Side-chain swaps in a minibinder against a bacterial hydrogenase maturation protease

The target was a bacterial hydrogenase maturation protease.

Target sequence: MGAGAGHSQLRPVHLLRHPLPRPHRREGARMSRRVIGVGAEHRGDDAVGIEVARRLKNVDAVTCQGGSLDLIDLWEGWCDVVIVDAMRSGAEPGTVKRFDGLGDRLPSSSFVTTHALATGEAIELARVLHRLPPRLTVIGIEAGCVDLGAPMSPQVRGAAERVAAEIDHA

Starting binder: QFSEEEAALLASVLIRILESQNNKEAKELAEEFKRRLEEGDFNLKEAIEEVKKSGDLSEEVEKFIRLVQ

Structure prediction before any mutation:
């Protein structure tokens, strides 16, 4: 641990002059992709984003099960971000829809949430704060049942497999 | 420096996060901030300082404050 002598030992995050290095995420940022699977592991089809993230083999993948404000921290430093999340928009369970998170205003009422903010609201917050990644894709997978303790349905699990395969082979 | 529209969005997000807490003081702050917003008396920097002083901040409230500052 090499600390410089005679210089400040406290550096507020917003005043850092030299960003902390991260392995290849920032230096190769334009082509580095992170996938974030959003959901609630024990709420039936609302676990689908988590399932996609856990199936991925060829890309950086993380899950987000807390609040949607965590999304902003999770995508920080990545140049190409894909969010996978459950929807309930009236389509058949397992239907897949893609949105441009930078240009489209997401139909926030159609995304499943158990917290104060849905994914779309977190994206709008990040837009105001100038914290959006350079590329942002949202993949919505239509959910059937999202009750606490329900299993994921076969149709939605199949969609998770297909989406994960598409992401891995892209 | 936020525009008036941007500040209103940030205020609405803070209010919703506070309302979602299982915490009576947080819910009371949310109601007070709603009143100030409706009456044109809302100031985001002041509201954040009041929230910080209330103590017992949830992780989500702390994250909001960090992101805005």
């Amino acid at each position: 641990m090499g600390a410089g002598a005679g210089h400040s030992q406290l550096r507020p995050v917003h005043l850092l002059r030299h960003p902390l290095p991260r392995p290849h995420r920032r230096e190769g940022a334009r082509m580095s992709r992170r996938v974030i699977g959003v959901g609630a592991e024990h709420r039936g089809d609302d676990a689908v984003g988590i399932e996609v993230a856990r199936r991925l083999k060829n890309v950086d993948a993380v899950t987000c099960q807390g609040g949607s404000l965590d999304l902003i921290d999770l995508w920080e430093g990545w140049c190409d971000v894909v969010i996978v999340d459950a929807m309930r928009s009236g389509a058949e369970p397992g239907t897949v829809k893609r949105f441009d998170g930078l240009g489209d205003r997401l139909p926030s009422s159609s995304f499943v949430t158990t917290h104060a903010l849905a994914t779309g609201e977190a994206i709008e917050l990040a837009r105001v704060l100038h914290r959006l990644p350079p590329r942002l894709t949202v993949i919505g997978i239509e959910a059937g049942c999202v009750d606490l303790g329900a299993p994921m349905s076969p149709q939605v699990r199949g969609a998770a497999e297909r989406v994960a395969a598409e992401i891995d082979h892209a | 420096q936020f525009s008036e529209e941007e500040a209103a969005l940030l205020a609405s997000v803070l209010i919703r996060i506070l309302e979602s807490q299982n915490n009576k003081e947080a819910k009371e702050l949310a109601e007070e901030f709603k009143r100030r917003l409706e009456e044109g008396d809302f100031n985001l920097k002041e509201a954040i300082e009041e929230v910080k002083k209330s103590g017992d901040l949830s992780e989500e409230v702390e994250k909001f404050i960090r992101l805005v500052q």

Nothing was measured at the bench: every structure was predicted, and every effect was judged by computation.

The first mutant was Arg16Lys, in helix 1 of the binder. Arg16 had formed a salt bridge with target Glu121 and a hydrogen bond to the backbone of target Ala116. The predicted verdict was a gain. Lys16 gave up the hydrogen bond but kept the salt bridge, and it lay against target Leu117 and Glu121. Its slimmer end probably let it settle onto the surface while still pairing charges. This mutant became the parent sequence.

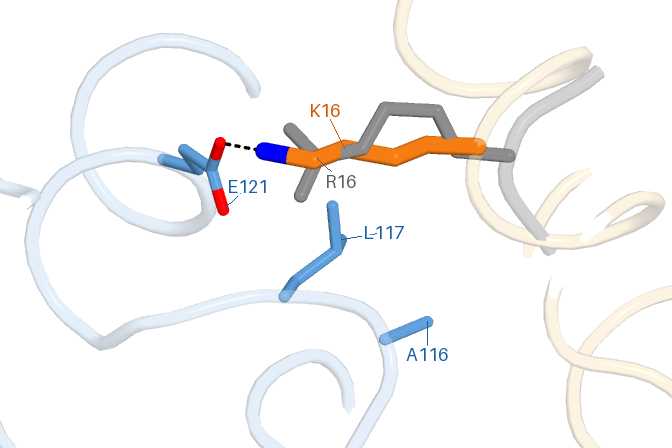
Arg16Lys with target Ala116, Leu117 and Glu121, showing the old side chain in gray, the new one in orange and the target's residues in blue. Throughout, dashed lines are the polar contacts of just the one model drawn; the description keeps to bonds found in a majority of the models.

Glu28Ala changed a residue in binder helix 2 that had made no lasting contact with the target. Against the parent sequence, the computed outcome was a wash. Ala28 also stayed clear of the target, which likely explains the indifference, although binder Glu60 slipped off target Leu69. The swap was not kept.

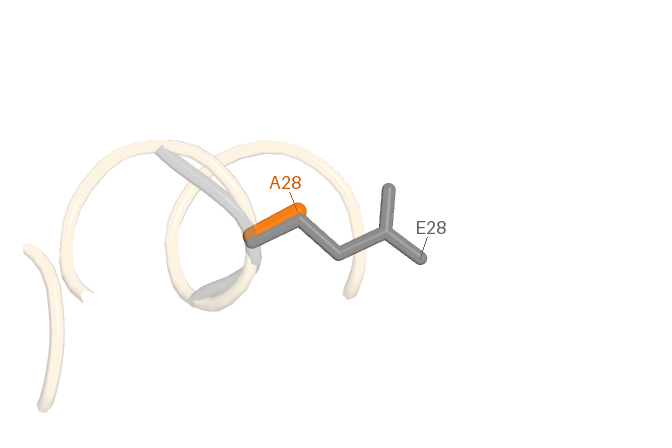
Glu28Ala, with the old binder laid onto the new pose and no target residue near enough to draw.

Glu31Ala removed another helix 2 carboxylate, again one with no regular partner on the target. Predicted binding was essentially unchanged. Ala31 found no partner either, suggesting that this stretch lay outside the interface. The parent sequence stood.

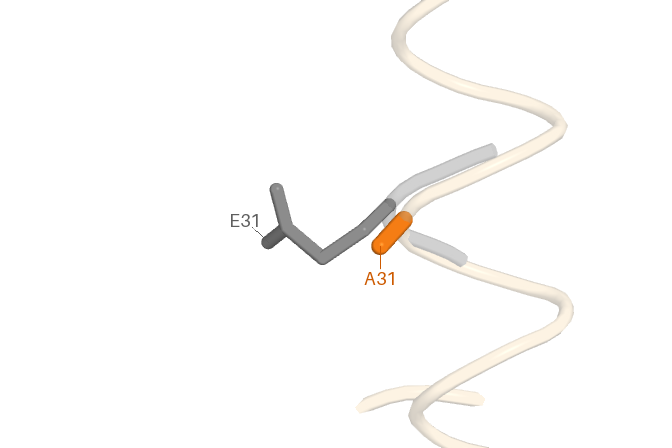
Glu31Ala, with no target residue within drawing range.

Leu10Val/Ala11Ile/Ile17Leu made three swaps in binder helix 1. Leu10 had rested on target Val128, Ala11 had lain away from the target, and Ile17 had only grazed target Leu69, Ala116 and Leu117. The mutant was predicted to bind more strongly than the parent sequence. Val10 now met target Leu125, Leu17 settled on target Leu117, and Ile11 stayed out of contact. Binder Val13 also reached target Leu125, and binder Leu67 picked up target Leu69. The nonpolar surfaces seemed to mesh better, though no single swap could be credited. All three were carried forward.

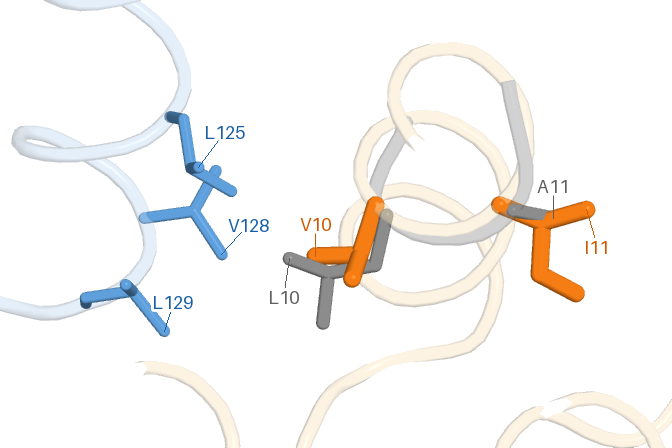
Leu10Val and Ala11Ile with target Leu125, Val128 and Leu129.

Leu9Phe enlarged a helix 1 side chain that had leaned on target Glu124 and Val128. Modelled affinity stayed about level. The ring kept both partners and added target Leu125, but binder Val13 lost that same leucine, so one contact may simply have replaced another. Leu9 was retained.

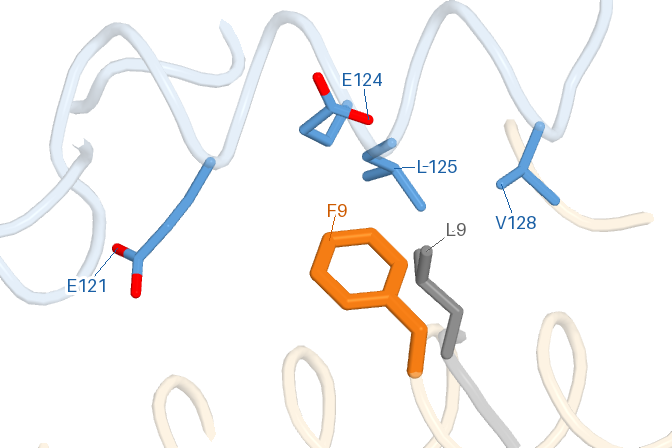
Leu9Phe with target Glu121, Glu124, Leu125 and Val128.

Glu6Arg/Leu9Asn/Leu67Ile altered binder helices 1 and 4 together. Glu6 had touched target Val128, Leu9 target Glu124 and Val128, and Leu67 target Leu69 and Ile72. This mutant was expected to bind less strongly than the parent sequence. Arg6 kept Val128 and hydrogen-bonded to target His130, while Asn9 merely brushed Val128. Ile67 kept both partners, and its backbone hydrogen-bonded to target Arg131. Binder Arg66 gained a salt bridge to target Asp73, but binder Phe2, Lys16 and Glu60 lost packing against target Val128, Glu121 and Leu69, respectively. The new polar links apparently did not pay for the lost packing, though the blame could not be divided among the swaps. None was kept.

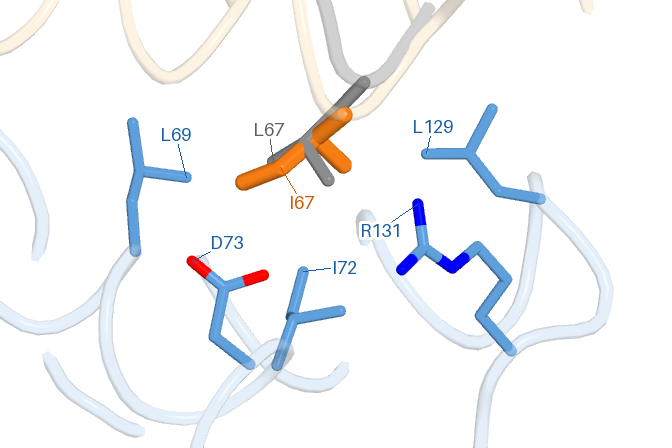
Leu67Ile with target Leu69, Ile72, Asp73, Leu129 and Arg131.

Glu6Tyr put an aromatic ring where the binder's glutamate had met target Val128. The computed verdict was a loss. Tyr6 still touched Val128, and binder Val68 gained target Leu129 while binder Val13 lost target Leu125. So even an exchange did not readily explain the drop. The swap was discarded.

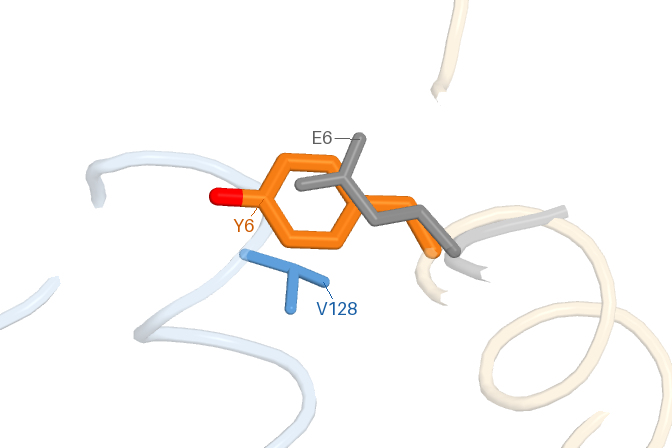
Glu6Tyr with target Val128, the old binder laid onto the new pose.

Glu6Leu offered target Val128 an aliphatic neighbor in place of the same glutamate. Relative to the parent sequence, the predicted outcome was a loss. Leu6 held the contact and binder Val68 again reached target Leu129, but binder Leu9 left target Glu124. Every mutant lacking Glu6 had fared worse despite still touching Val128, so the acid itself may have mattered. Glutamate often stabilizes the start of a helix, though the contacts could not confirm that role. Glu6 stayed.

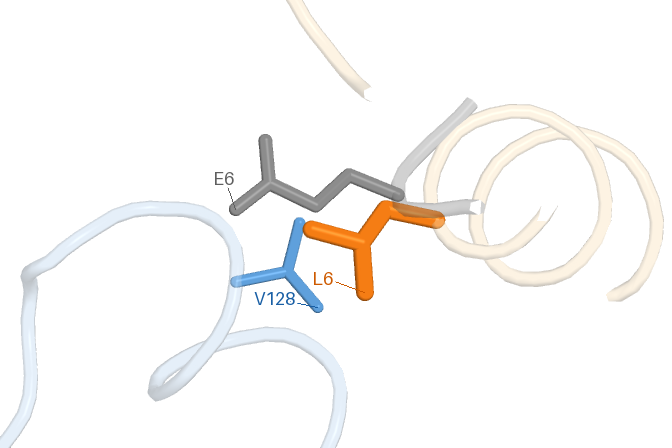
Glu6Leu with target Val128.

Leu9Val shortened the binder side chain that had rested on target Glu124 and Val128. In the prediction, binding was much the same. Val9 reached both residues, suggesting that this position accepted nonpolar side chains of quite different sizes. The parent sequence was unchanged.

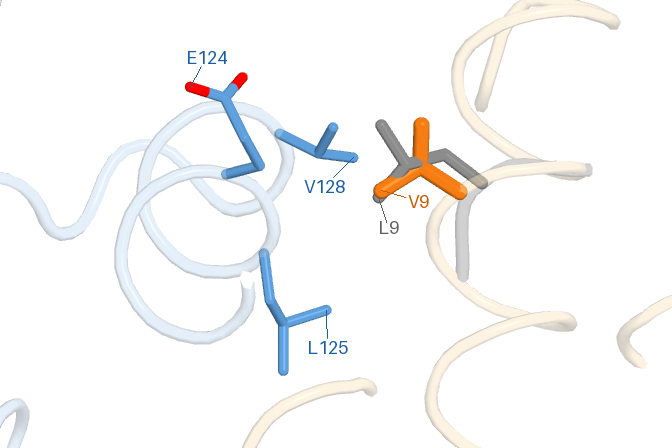
Leu9Val with target Glu124, Leu125 and Val128.

Val13Leu lengthened a helix 1 residue that had sat against target Leu117 and Leu125. The mutant was modelled as binding more strongly than the parent sequence. Leu13 kept both leucines and extended to target Glu121, and binder Phe64 gained target Leu69. These changes came with the loss of binder Val10 from target Leu125, binder Glu60 from target Leu69, and the salt bridge between binder Lys63 and target Asp70. The longer side chain probably filled the space beside the two leucines better, and leucine also suits a helix better than valine does. This became the parent sequence.

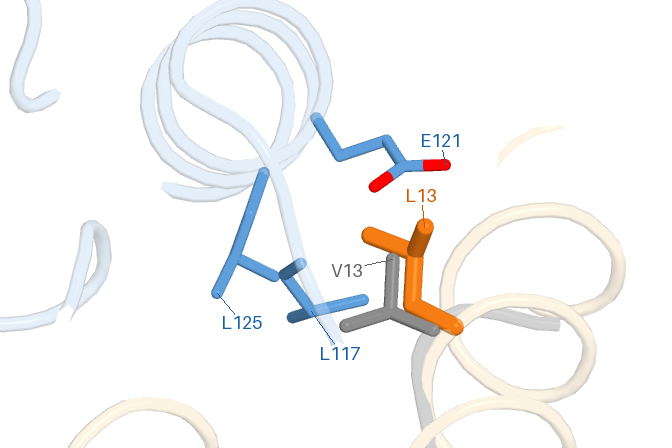
Val13Leu with target Leu117, Glu121 and Leu125.

Phe64Tyr added a hydroxyl to a ring in binder helix 4 that had contacted target Leu69 and Leu125. Predicted affinity showed no clear change. Tyr64 kept both and added target Leu117, while binder Leu67 lost target Ile72. The shared aromatic ring presumably did the work in either case, and Phe64 was retained.

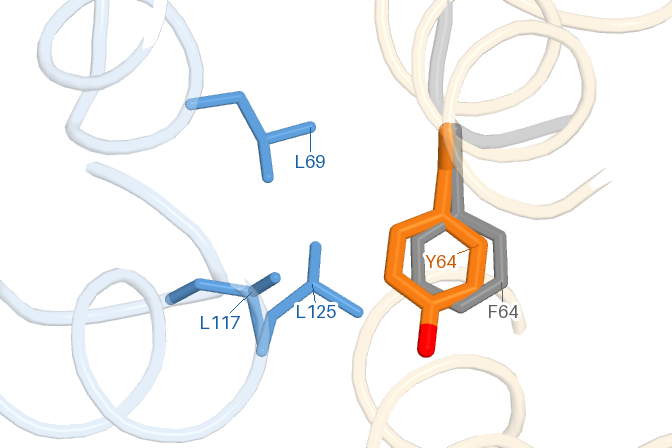
Phe64Tyr with target Leu69, Leu117 and Leu125, the old binder laid onto the new pose.

Phe2Ala/Leu13Asn/Lys63Trp changed three interface residues of the binder. Phe2, in the opening loop, had covered target Val128 and Leu129. Leu13 had touched target Leu117, Glu121 and Leu125, and Lys63, in helix 4, had lain on target Leu69 while forming a salt bridge with target Asp73. This mutant was predicted to bind far less strongly than the parent sequence. Ala2 lost hold of the target, Asn13 kept only Leu117, and Trp63 touched Leu69 and Asp73 without a charge to pair. Binder Leu17 left target Leu117, binder Leu67 traded target Leu69 for Leu129, and binder Val10 regained target Leu125. Stripping away two hydrophobic side chains was a plausible cause, but the swaps were not separated. All were dropped.

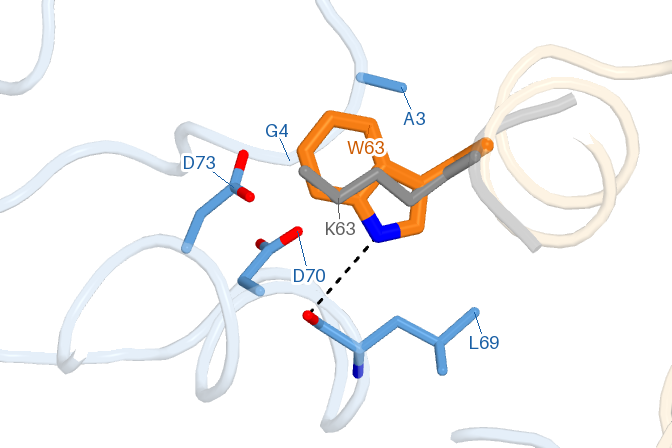
Lys63Trp with target Leu69, Asp70 and Asp73 among the residues drawn, the old binder laid onto the new pose.

Leu67His placed a polar ring where the helix 4 leucine had met target Leu69 and Ile72. The modelled verdict was neutral. His67 kept both contacts and hydrogen-bonded to target Arg131 and the backbone of Leu69. Other contacts shuffled: binder Leu17 left target Leu117, for example, as binder Phe64 reached it. The site seemed to tolerate polarity when hydrogen-bond partners were available. Leu67 stayed.

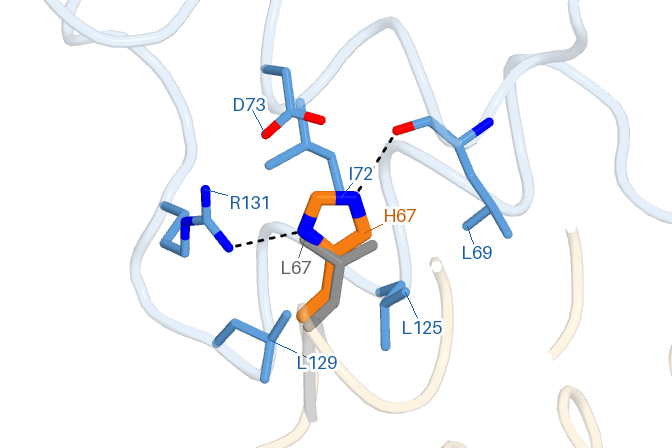
Leu67His with target Leu69, Ile72, Asp73, Leu125, Leu129 and Arg131.

Leu9Phe was then made in the newer parent sequence, where binder Leu9 had touched only target Glu124. The computed outcome was a wash. Phe9 added target Val128, but extra bulk here again seemed to buy nothing, and the swap was not kept.

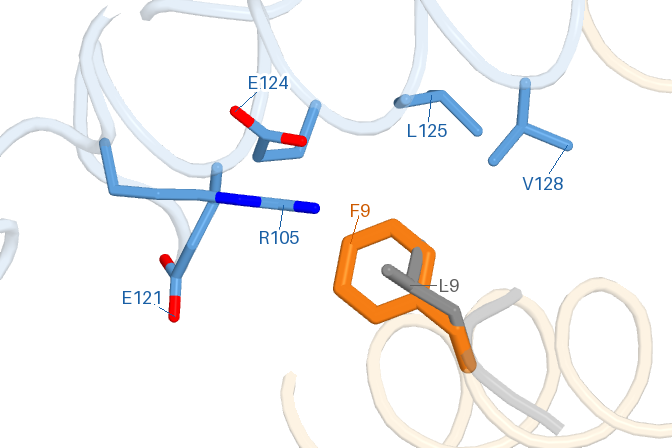
Leu9Phe with target Arg105, Glu121, Glu124, Leu125 and Val128.

Lys63Thr removed the binder lysine that had lain on target Leu69 and paired with target Asp73. Predicted binding was about unchanged. Thr63 scarcely reached Leu69, but binder Arg66 took over the salt bridge to Asp73, and binder Val10 met target Leu125. The neighboring positive charge may have covered for the lysine. The parent sequence stood.

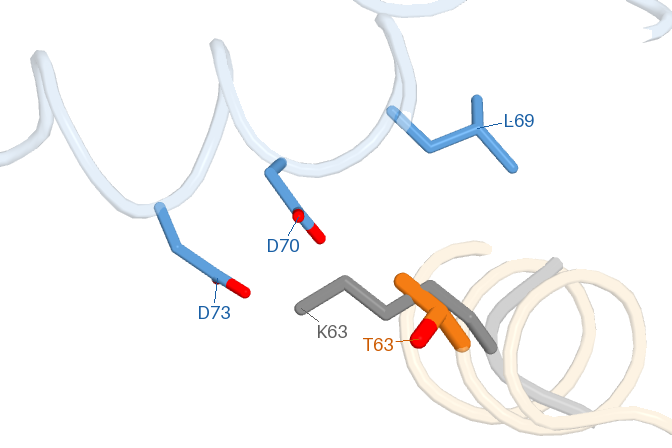
Lys63Thr with target Leu69, Asp70 and Asp73.

Glu60Asp shortened an acid in binder helix 4 that had only skimmed target Leu69, His115, Ala116 and Leu117. The mutant was expected to bind about as strongly as the parent sequence. Asp60 hydrogen-bonded to His115, while binder Lys63 switched its salt bridge from target Asp73 to Asp70 and hydrogen-bonded to the backbone of target Gly66. Such polar links compete with water, which may be why they added little. Glu60 was retained.

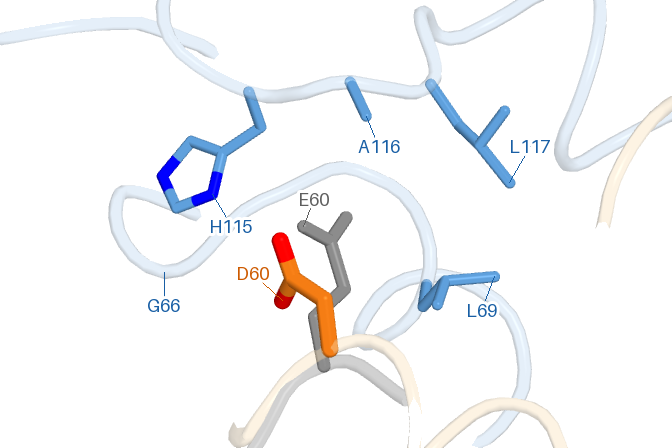
Glu60Asp with target Gly66, Leu69, His115, Ala116 and Leu117.

Leu13Met put a more flexible side chain where the binder's leucine had touched target Leu117, Glu121 and Leu125. Computed affinity remained about the same. Met13 kept all three and added target Glu124. Binder Leu9 lost Glu124 and binder Lys16 stopped packing on Glu121, while binder Lys63 paired with target Asp70 and binder Phe64 reached Leu117. Methionine apparently filled the site about as well as leucine, and the swap was not kept.

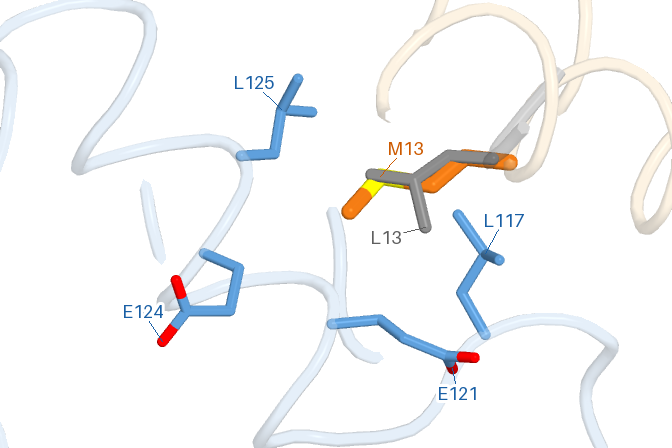
Leu13Met with target Leu117, Glu121, Glu124 and Leu125.

The best design therefore carried Leu10Val/Ala11Ile/Val13Leu/Arg16Lys/Ile17Leu, all in helix 1. It was predicted to bind far better than the starting binder, and its interface was modelled with confidence.

Final binder: QFSEEEAALVISLLIKLLESQNNKEAKELAEEFKRRLEEGDFNLKEAIEEVKKSGDLSEEVEKFIRLVQ

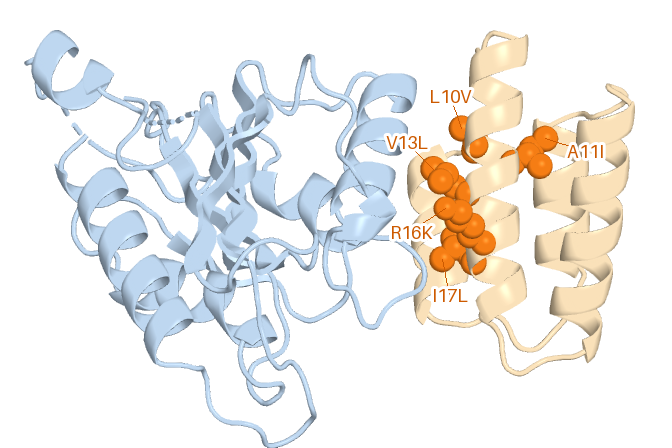
The final complex, with the target in pale blue, the binder in pale orange and the side chains that differ from the start as orange spheres.

The predictions favored a binder that covered the target's hydrophobic patch of Leu69, Ile72, Leu117, Leu125, Val128 and Leu129. In helix 1, they preferred leucine or methionine at position 13, against target Leu117 and Leu125, and lysine over arginine at position 16, paired with target Glu121. Binder Val10 and Leu17, favored as part of a group, ended up on target Val128 and Leu117, while binder Phe2 covered target Val128 and Leu129. In helix 4, either phenylalanine or tyrosine served at position 64, against target Leu69 and Leu125, and leucine or histidine at position 67, against target Leu69 and Ile72. A positive charge at binder position 63 or 66 complemented target Asp70 or Asp73, though Lys63 itself was replaceable. Position 9 accepted valine, leucine or phenylalanine, and alanine at 28 or 31 made little difference.

The predictions argued against replacing binder Glu6, even with a more hydrophobic residue. Less firmly, because the swaps came in groups, they argued against shrinking Phe2 or putting asparagine at position 9 or 13. Extra hydrogen bonds alone brought no predicted gain.